Student: The target is peptide deformylase from Eubacteriales, with this sequence: MVRPIVKDKFLLSQKSAPADKNDLQTAQDMVETIAAHAEECVGMAANMIGVLKRIIVFQDLNRYIVMINPVIKWASPETYETNEGCLCHEGAKNVTRHEEIDVEFLDMRMKKCRVKYSGITAEIIQHEMDHLEGILI

The starting binder is a nanobody, numbered sequentially along its chain: QVQLVESGGGLVQPGGRLRLSCAASGFDFSTAYMQWYRQSPGTERELVAAILARNGKTDYGDSVKGRFTISRDNAKTTVYLEMNSLKPEDTATYYCSAIQGSKIYWGRGTQVTVSS

Predicted complex (target, then binder):
Amino acid sequence: MVRPIVKDKFLLSQKSAPADKNDLQTAQDMVETIAAHAEECVGMAANMIGVLKRIIVFQDLNRYIVMINPVIKWASPETYETNEGCLCHEGAKNVTRHEEIDVEFLDMRMKKCRVKYSGITAEIIQHEMDHLEGILI
Amino acid sequence: QVQLVESGGGLVQPGGRLRLSCAASGFDFSTAYMQWYRQSPGTERELVAAILARNGKTDYGDSVKGRFTISRDNAKTTVYLEMNSLKPEDTATYYCSAIQGSKIYWGRGTQVTVSS
């Protein structure tokens, strides 16, 4: 189900709790919601649909990737500054990002995965993971 | 406020070449991830080429590798697509896009038609 985008800064500033198999419908709703906003959005955290669970979805090439309980296990010492915006607020903010990250997560089958990301995909993942910490970005 | 304006499209014969331009404004171009996509009628948009701001690293769709080259000019806030050895299957509307965080922006597109 496509869900409304949350703009409430109080809700968006809360930390998200771990997700489990009972949250898979939320993950499916996030896939449908990000697809409905494909002309303006390439990444989303669950708090953006009003659910404080540690789930992110993002576009990778021609498909959407869901990460449940993502954890950065390693991040490169090399960083850069960039400018990032989001659907949930106006404008863009300057942030510092790692060039490479190694991420451990569960997929939609609750199966453990660990993948290294670089480039724009790594940037998007770091952006969405900030939302899980209640960082307004 | 964000604008991406493509130009340089047109009709060209197979084996020909074109250069597309995308003039950008309304955002910090120097940090933006810039892309070219294309779409033919009845298909989904597909990634053609992309370029990272900070190190100029490029990526290409498999069907255009070796034939197309993406580049950027930060002083002119413009991204380019050099298209060589054009084929009829390259016929599409070509779109410029920019990614900043979770936001993506699109231009209106420019038509490229490769026909004998």
């Amino acid at each position: 189900m496509v869900r409304p985008i949350v703009k409430d800064k109080f809700l968006l500033s809360q930390k998200s709790a771990p997700a489990d198999k009972n949250d898979l419908q939320t993950a499916q709703d996030m896939v449908e919601t990000i697809a409905a906003h494909a002309e303006e959005c390439v990444g989303m955290a669950a708090n953006m649909i009003g659910v404080l669970k540690r789930i992110i979805v993002f576009q990778d090439l021609n498909r959407y990737i869901v990460m449940i309980n993502p954890v950065i296990k390693w991040a490169s010492p090399e960083t850069y500054e960039t400018n990032e915006g989001c659907l949930c607020h106006e404008g863009a903010k300057n942030v510092t990002r790692h060039e490479e990250i190694d991420v451990e997560f569960l997929d939609m089958r609750m199966k453990k995965c660990r993948v290294k990301y670089s480039g724009i995909t790594a940037e998007i993942i770091q952006h969405e993971m900030d939302h899980l910490e209640g960082i307004l970005i | 406020q964000v604008q991406l304006v493509e130009s340089g499209g047109g009709l060209v014969q197979p084996g020909g070449r074109l250069r597309l331009s995308c003039a950008a404004s309304g955002f910090d171009f120097s940090t933006a991830y810039m892309q070219w996509y294309r779409q033919s009628p009845g298909t989904e948009r597909e990634l053609v080429a992309a370029i990272l701001a900070r190190n100029g690293k490029t990526d290409y769709g498999d069907s255009v590798k070796g034939r197309f080259t993406i580049s950027r000019d930060n002083a002119k806030t413009t991204v380019y697509l050099e298209m060589n050895s054009l084929k009829p299957e390259d016929t599409a509307t070509y779109y410029c896009s920019a990614i900043q965080g979770s936001k993506i922006y699109w231009g209106r597109g420019t038509q490229v038609t490769v026909s004998s």

Tutor: Every structure and every gain, loss or neutral effect here is a computational estimate, not a measurement.

Student: Does the binder bind better with I99->N and S102->Y, both in CDR3?

Tutor: No, it is predicted to bind far worse. In the parent, I99 rests against target V42 and I120, while S102 makes backbone hydrogen bonds with target V42 and G85 and another hydrogen bond to H127. The candidate has no reliable pose. Lost hydrophobic contact or crowding by tyrosine could each be responsible.

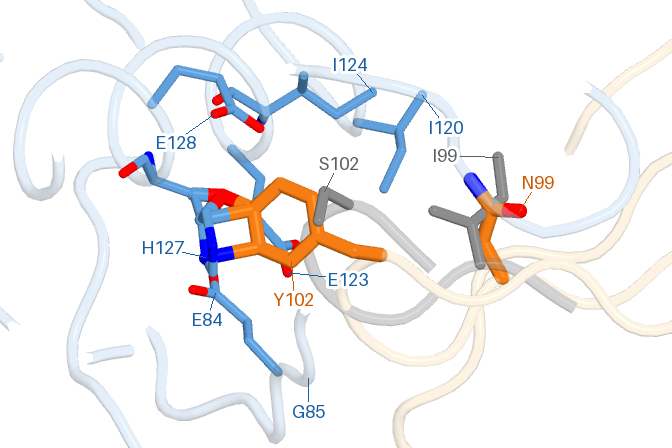
I99->N and S102->Y near target G85, I120 and H127, with old side chains gray, new ones orange and target residues blue. Only one of the repeated predictions is pictured each time, with dashes for its possible hydrogen bonds; the text follows the consensus of the predictions, so the two can differ.

Student: Is I99->A with G101->K, also in CDR3, a favourable change?

Tutor: No, it is predicted to be strongly unfavourable, and the binder's placement becomes uncertain. Alanine removes most of the side chain that meets target V42 and I120. Binder G101 only grazes its surroundings, including target E84, I124 and H127, and a long, charged lysine may not fit there.

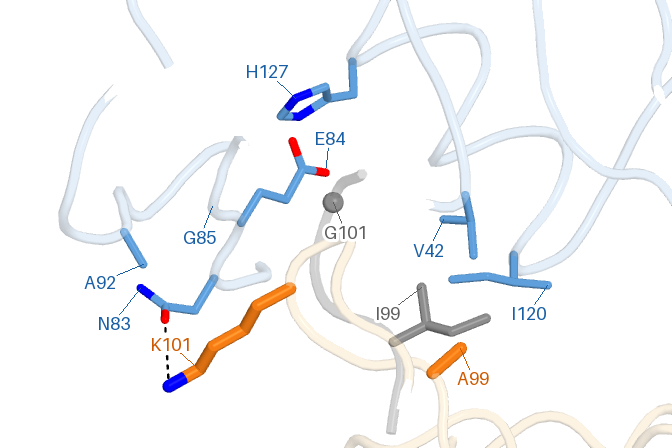
I99->A and G101->K with target V42, E84, I120 and H127.

Student: How do L52->K in CDR2 and Q100->D in CDR3 affect the bound state?

Tutor: The modelled bound state is destabilised. The parent's L52 just brushes target G119 and I120, and its Q100 hydrogen-bonds to target N83 and, through the backbone, to G85. Both mutations introduce charge, but without a dependable pose the cause remains open.

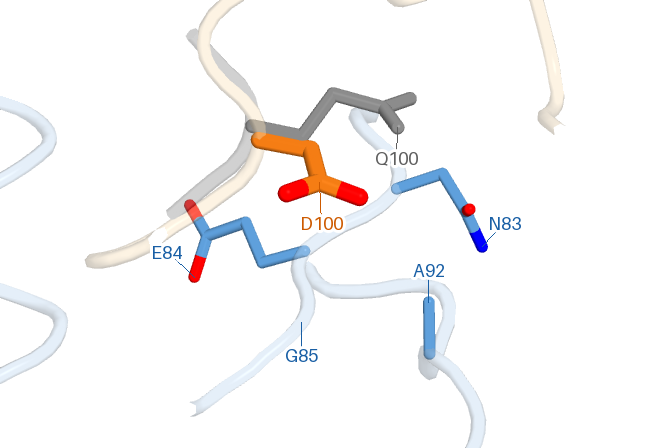
Q100->D beside target N83, E84 and G85.

Student: How does I104->L, in CDR3, alter recognition of the target?

Tutor: Predicted recognition is essentially unchanged. Leucine keeps the backbone hydrogen bond with target E40 and the packing against E40 and V42, and trades contact with C41 for E39. These similarly sized hydrophobic residues seem interchangeable here, and the parent stays.

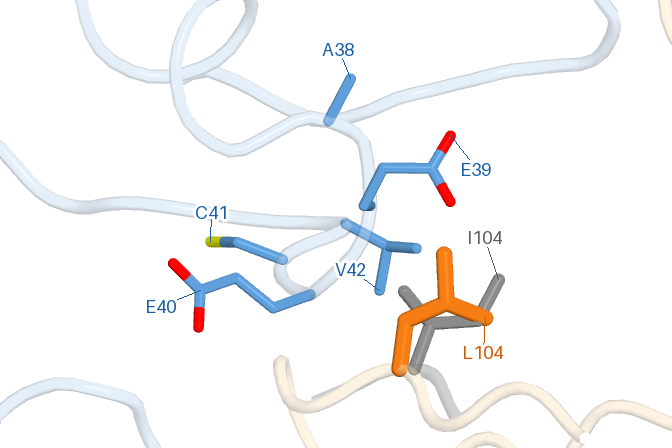
I104->L beside target E39, E40, C41 and V42.

Student: Do L52->Y and I104->G leave affinity intact?

Tutor: Yes, computed affinity is about the same, so neither is adopted. Binder Y52 now lies against target G119 and hydrogen-bonds to the backbone of I120. Binder G104 loses its packing but keeps the backbone bond with target E40. A gain may offset a loss, or both may matter little.

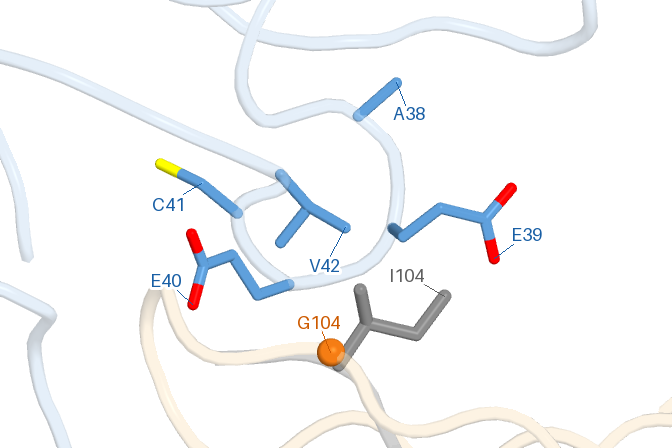
I104->G beside target E40, C41 and V42.

Student: Which way does affinity move with Y33->R, in CDR1?

Tutor: Downward, in the prediction. The parent's tyrosine leans on target I120, whereas arginine yields no trustworthy pose. This mutation comes alone, so the loss belongs to it. An aromatic ring probably covers that hydrophobic helix residue better than a flexible, charged chain.

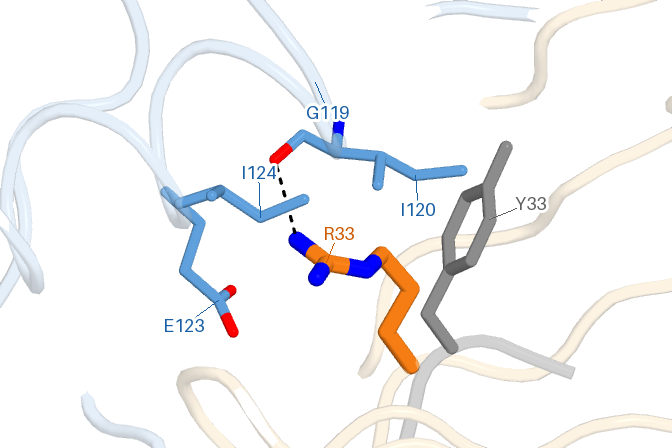
Y33->R near target G119, I120 and I124.

Student: Does the binder bind better with K103->F and I104->V in CDR3?

Tutor: No, predicted binding is worse. Binder F103 keeps lysine's contacts with target G85 and C86 and adds L87, while V104 retains isoleucine's partners. Elsewhere, binder D28 loses touch with target N83. The local contacts do not explain the decline, so reaching an extra residue is no guarantee of improvement.

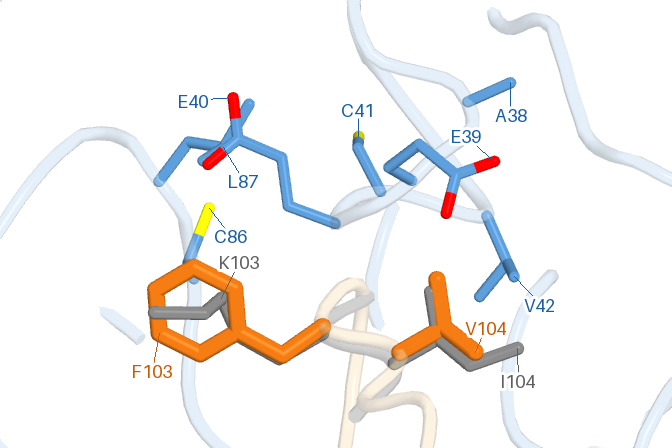
K103->F and I104->V with target E40, V42, C86 and L87.

Student: Is K103->Q favourable?

Tutor: It is predicted to be neutral, and the parent stands. Glutamine preserves the packing against target G85 and C86 and adds a hydrogen bond to the C86 backbone. Lysine's charge therefore seems dispensable, and the new bond may merely replace one to water.

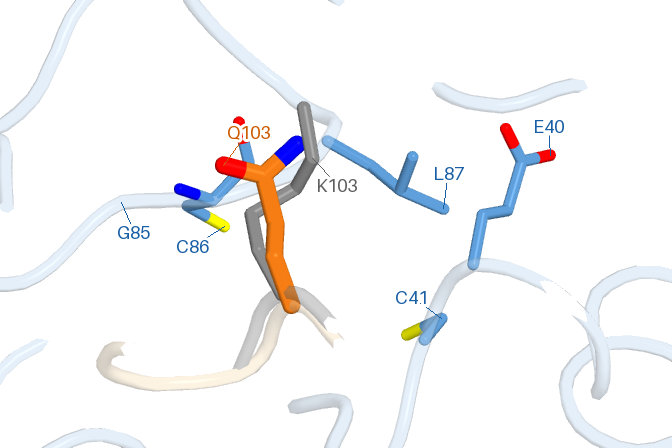
K103->Q beside target G85, C86 and L87.

Student: What do Q100->S and G101->L do to the bound state?

Tutor: It is greatly destabilised in the model, with no convincing pose. Serine may be too short to keep glutamine's hydrogen bond to target N83, and leucine may overfill the space around the binder's glycine. This candidate cannot separate those effects.

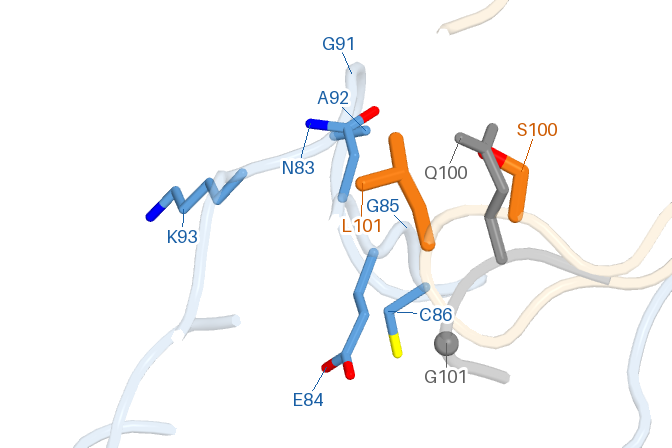
Q100->S and G101->L, laid onto the parent's pose, near target N83, E84 and G85.

Student: How does T31->Y in CDR1, together with G101->L, alter recognition?

Tutor: Predicted recognition worsens sharply, again without a settled pose. The parent's T31 touches target T82, and tyrosine is much bulkier. Leucine at binder position 101 is common to this candidate and the previous one, which makes it a suspect, though it never appears alone.

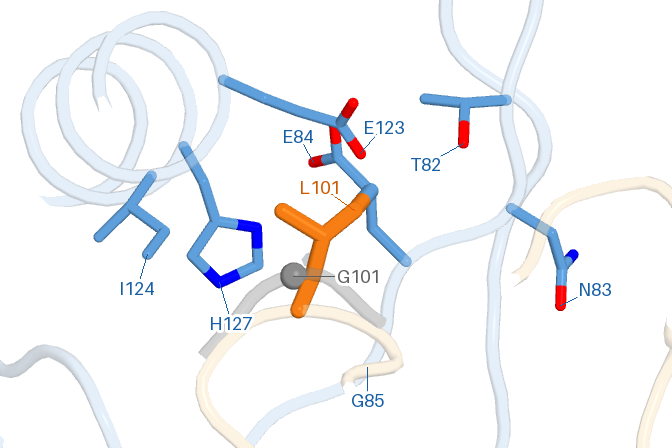
G101->L among target E84, G85, I124 and H127.

Student: Does G101->V leave affinity intact?

Tutor: Predicted affinity actually increases, and this candidate becomes the parent. Where glycine made only glancing contact, valine nestles against target E84 and the helix residues I120, E123, I124 and H127, and forms a backbone hydrogen bond with G85. Binder Q100 gives up its own bond to that glycine, while binder S102 gains one to target E128. Compact valine seems to fill a hollow that may be too tight for leucine or lysine.

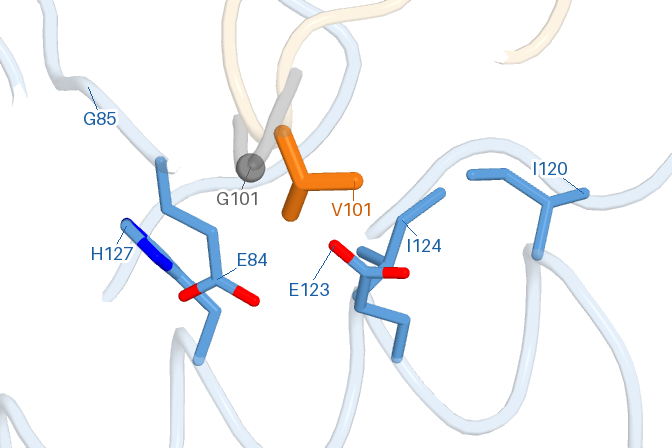
G101->V among target E84, I120, E123, I124 and H127.

Student: Which way does affinity move with L52->W and I104->L?

Tutor: Steeply upward, by prediction, and both are carried forward. The parent's L52 has no steady contact, but tryptophan's broad ring spans target Y80, G119 and I120. Binder L104 again swaps target C41 for E39, and framework W106 gains a hydrogen bond to that glutamate's backbone. Since I104->L was neutral in the earlier parent, tryptophan is the likelier source of the gain, although it is not tested alone.

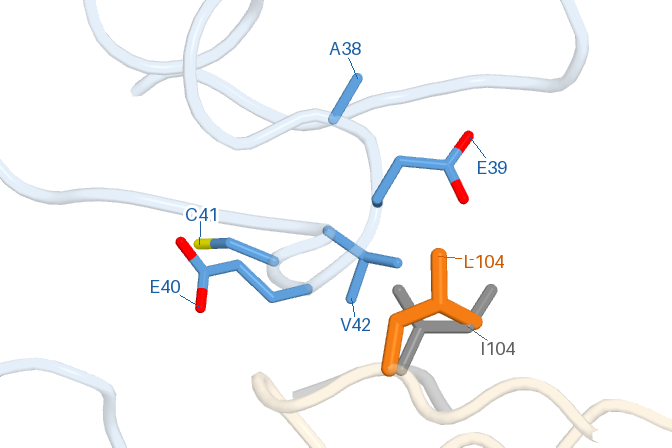
I104->L with target E39, E40, C41 and V42.

Student: Does the binder bind better with W52->Y and V101->G?

Tutor: No, predicted binding is far worse, so the parent is kept. Tyrosine still meets target G119 and I120 but misses Y80, and glycine vacates the space beside the target's helix. Binder Q100 and S102 pick up hydrogen bonds to target G85, while S102 loses the one to E128. Those bonds apparently cannot make up for the lost packing.

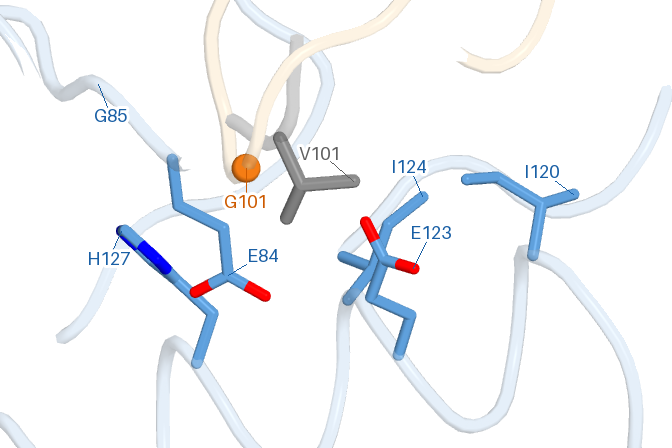
V101->G among target E84, I120, I124 and H127.

Student: Are T31->D and S102->Y favourable?

Tutor: No, the prediction is strongly unfavourable, with no credible pose. Aspartate puts a charge where binder T31 meets target T82. Tyrosine replaces a small serine that bonds to target V42, G85 and E128 and sits against G43. Both candidates carrying S102->Y fare badly, which suggests crowding, though each has another mutation.

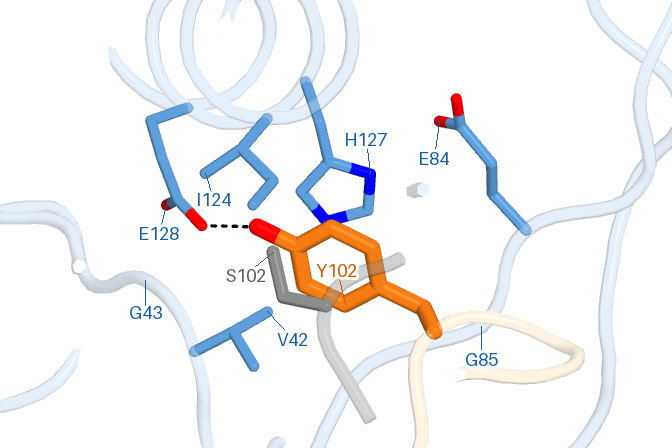
S102->Y among target V42, G43, G85 and E128.

Student: What is the impact of I99->M and K103->M on the bound state?

Tutor: It is stabilised in the model, and both mutations are kept. Binder M99 retains target V42 and I120 and extends to I124. Binder M103 adds target L87 to G85 and C86, although binder S102 loses contact with target G43. Phenylalanine also reached L87, in a candidate that declined, so that contact alone is no explanation. Flexible methionine may fit these surfaces more easily, but neither mutation can be credited separately.

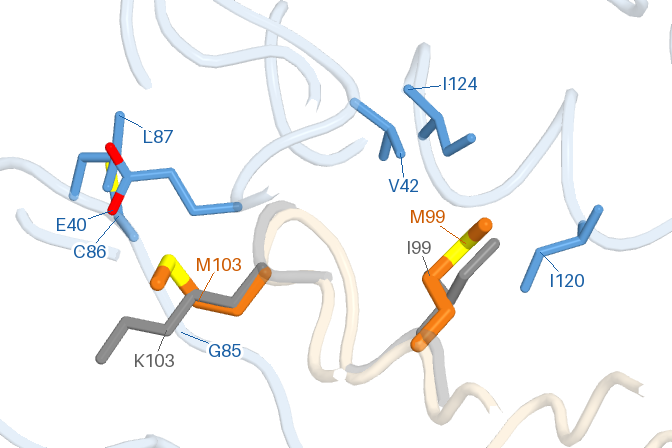
I99->M and K103->M with target V42, C86, L87, I120 and I124.

Student: Which design comes out best overall?

Tutor: That last candidate, which carries L52->W, I99->M, G101->V, K103->M and I104->L and is predicted to bind far better than the start, in a confidently modelled pose. Its sequence is: QVQLVESGGGLVQPGGRLRLSCAASGFDFSTAYMQWYRQSPGTERELVAAIWARNGKTDYGDSVKGRFTISRDNAKTTVYLEMNSLKPEDTATYYCSAMQVSMLYWGRGTQVTVSS

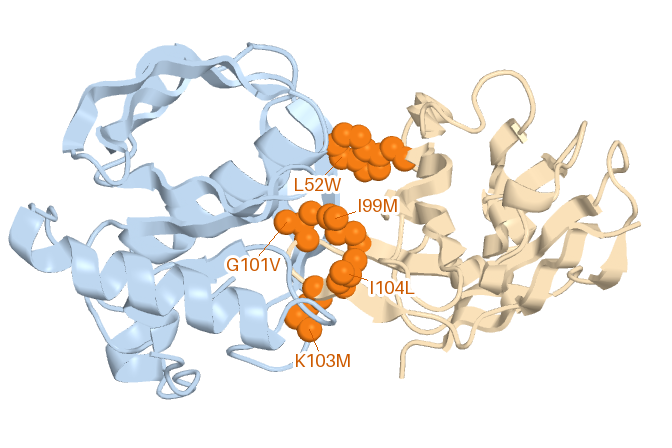
The final complex, with the target pale blue, the binder pale orange and the side chains that differ from the start as orange spheres.

Student: So what does this target want from a binder?

Tutor: The predictions favour a CDR3 held by backbone hydrogen bonds, from binder positions 101 and 102 to target G85, from 102 to V42, and from 104 to E40. Around these, they favour hydrophobic cover for the target helix bearing I120 and I124: compact valine at binder position 101, methionine at 99, tyrosine at 33, and tryptophan at 52, which also reaches target Y80.

The best design keeps a small serine at 102 and glutamine at 100, bonded to target E128 and N83 respectively. It also retains salt bridges from binder R45 to target E39 and from binder R54 to target E99, though neither arginine is varied. Binder positions 103 and 104 seem more tolerant, with methionine and leucine fitting well, although the phenylalanine and valine pair fares worse.

The clearest thing to avoid is arginine at binder position 33. On evidence from paired mutations, the predictions also disfavour tyrosine at 102, leucine or lysine at 101, small or polar residues at 99, and shortening Q100. Overall, they favour well-fitted packing more than additional hydrogen bonds.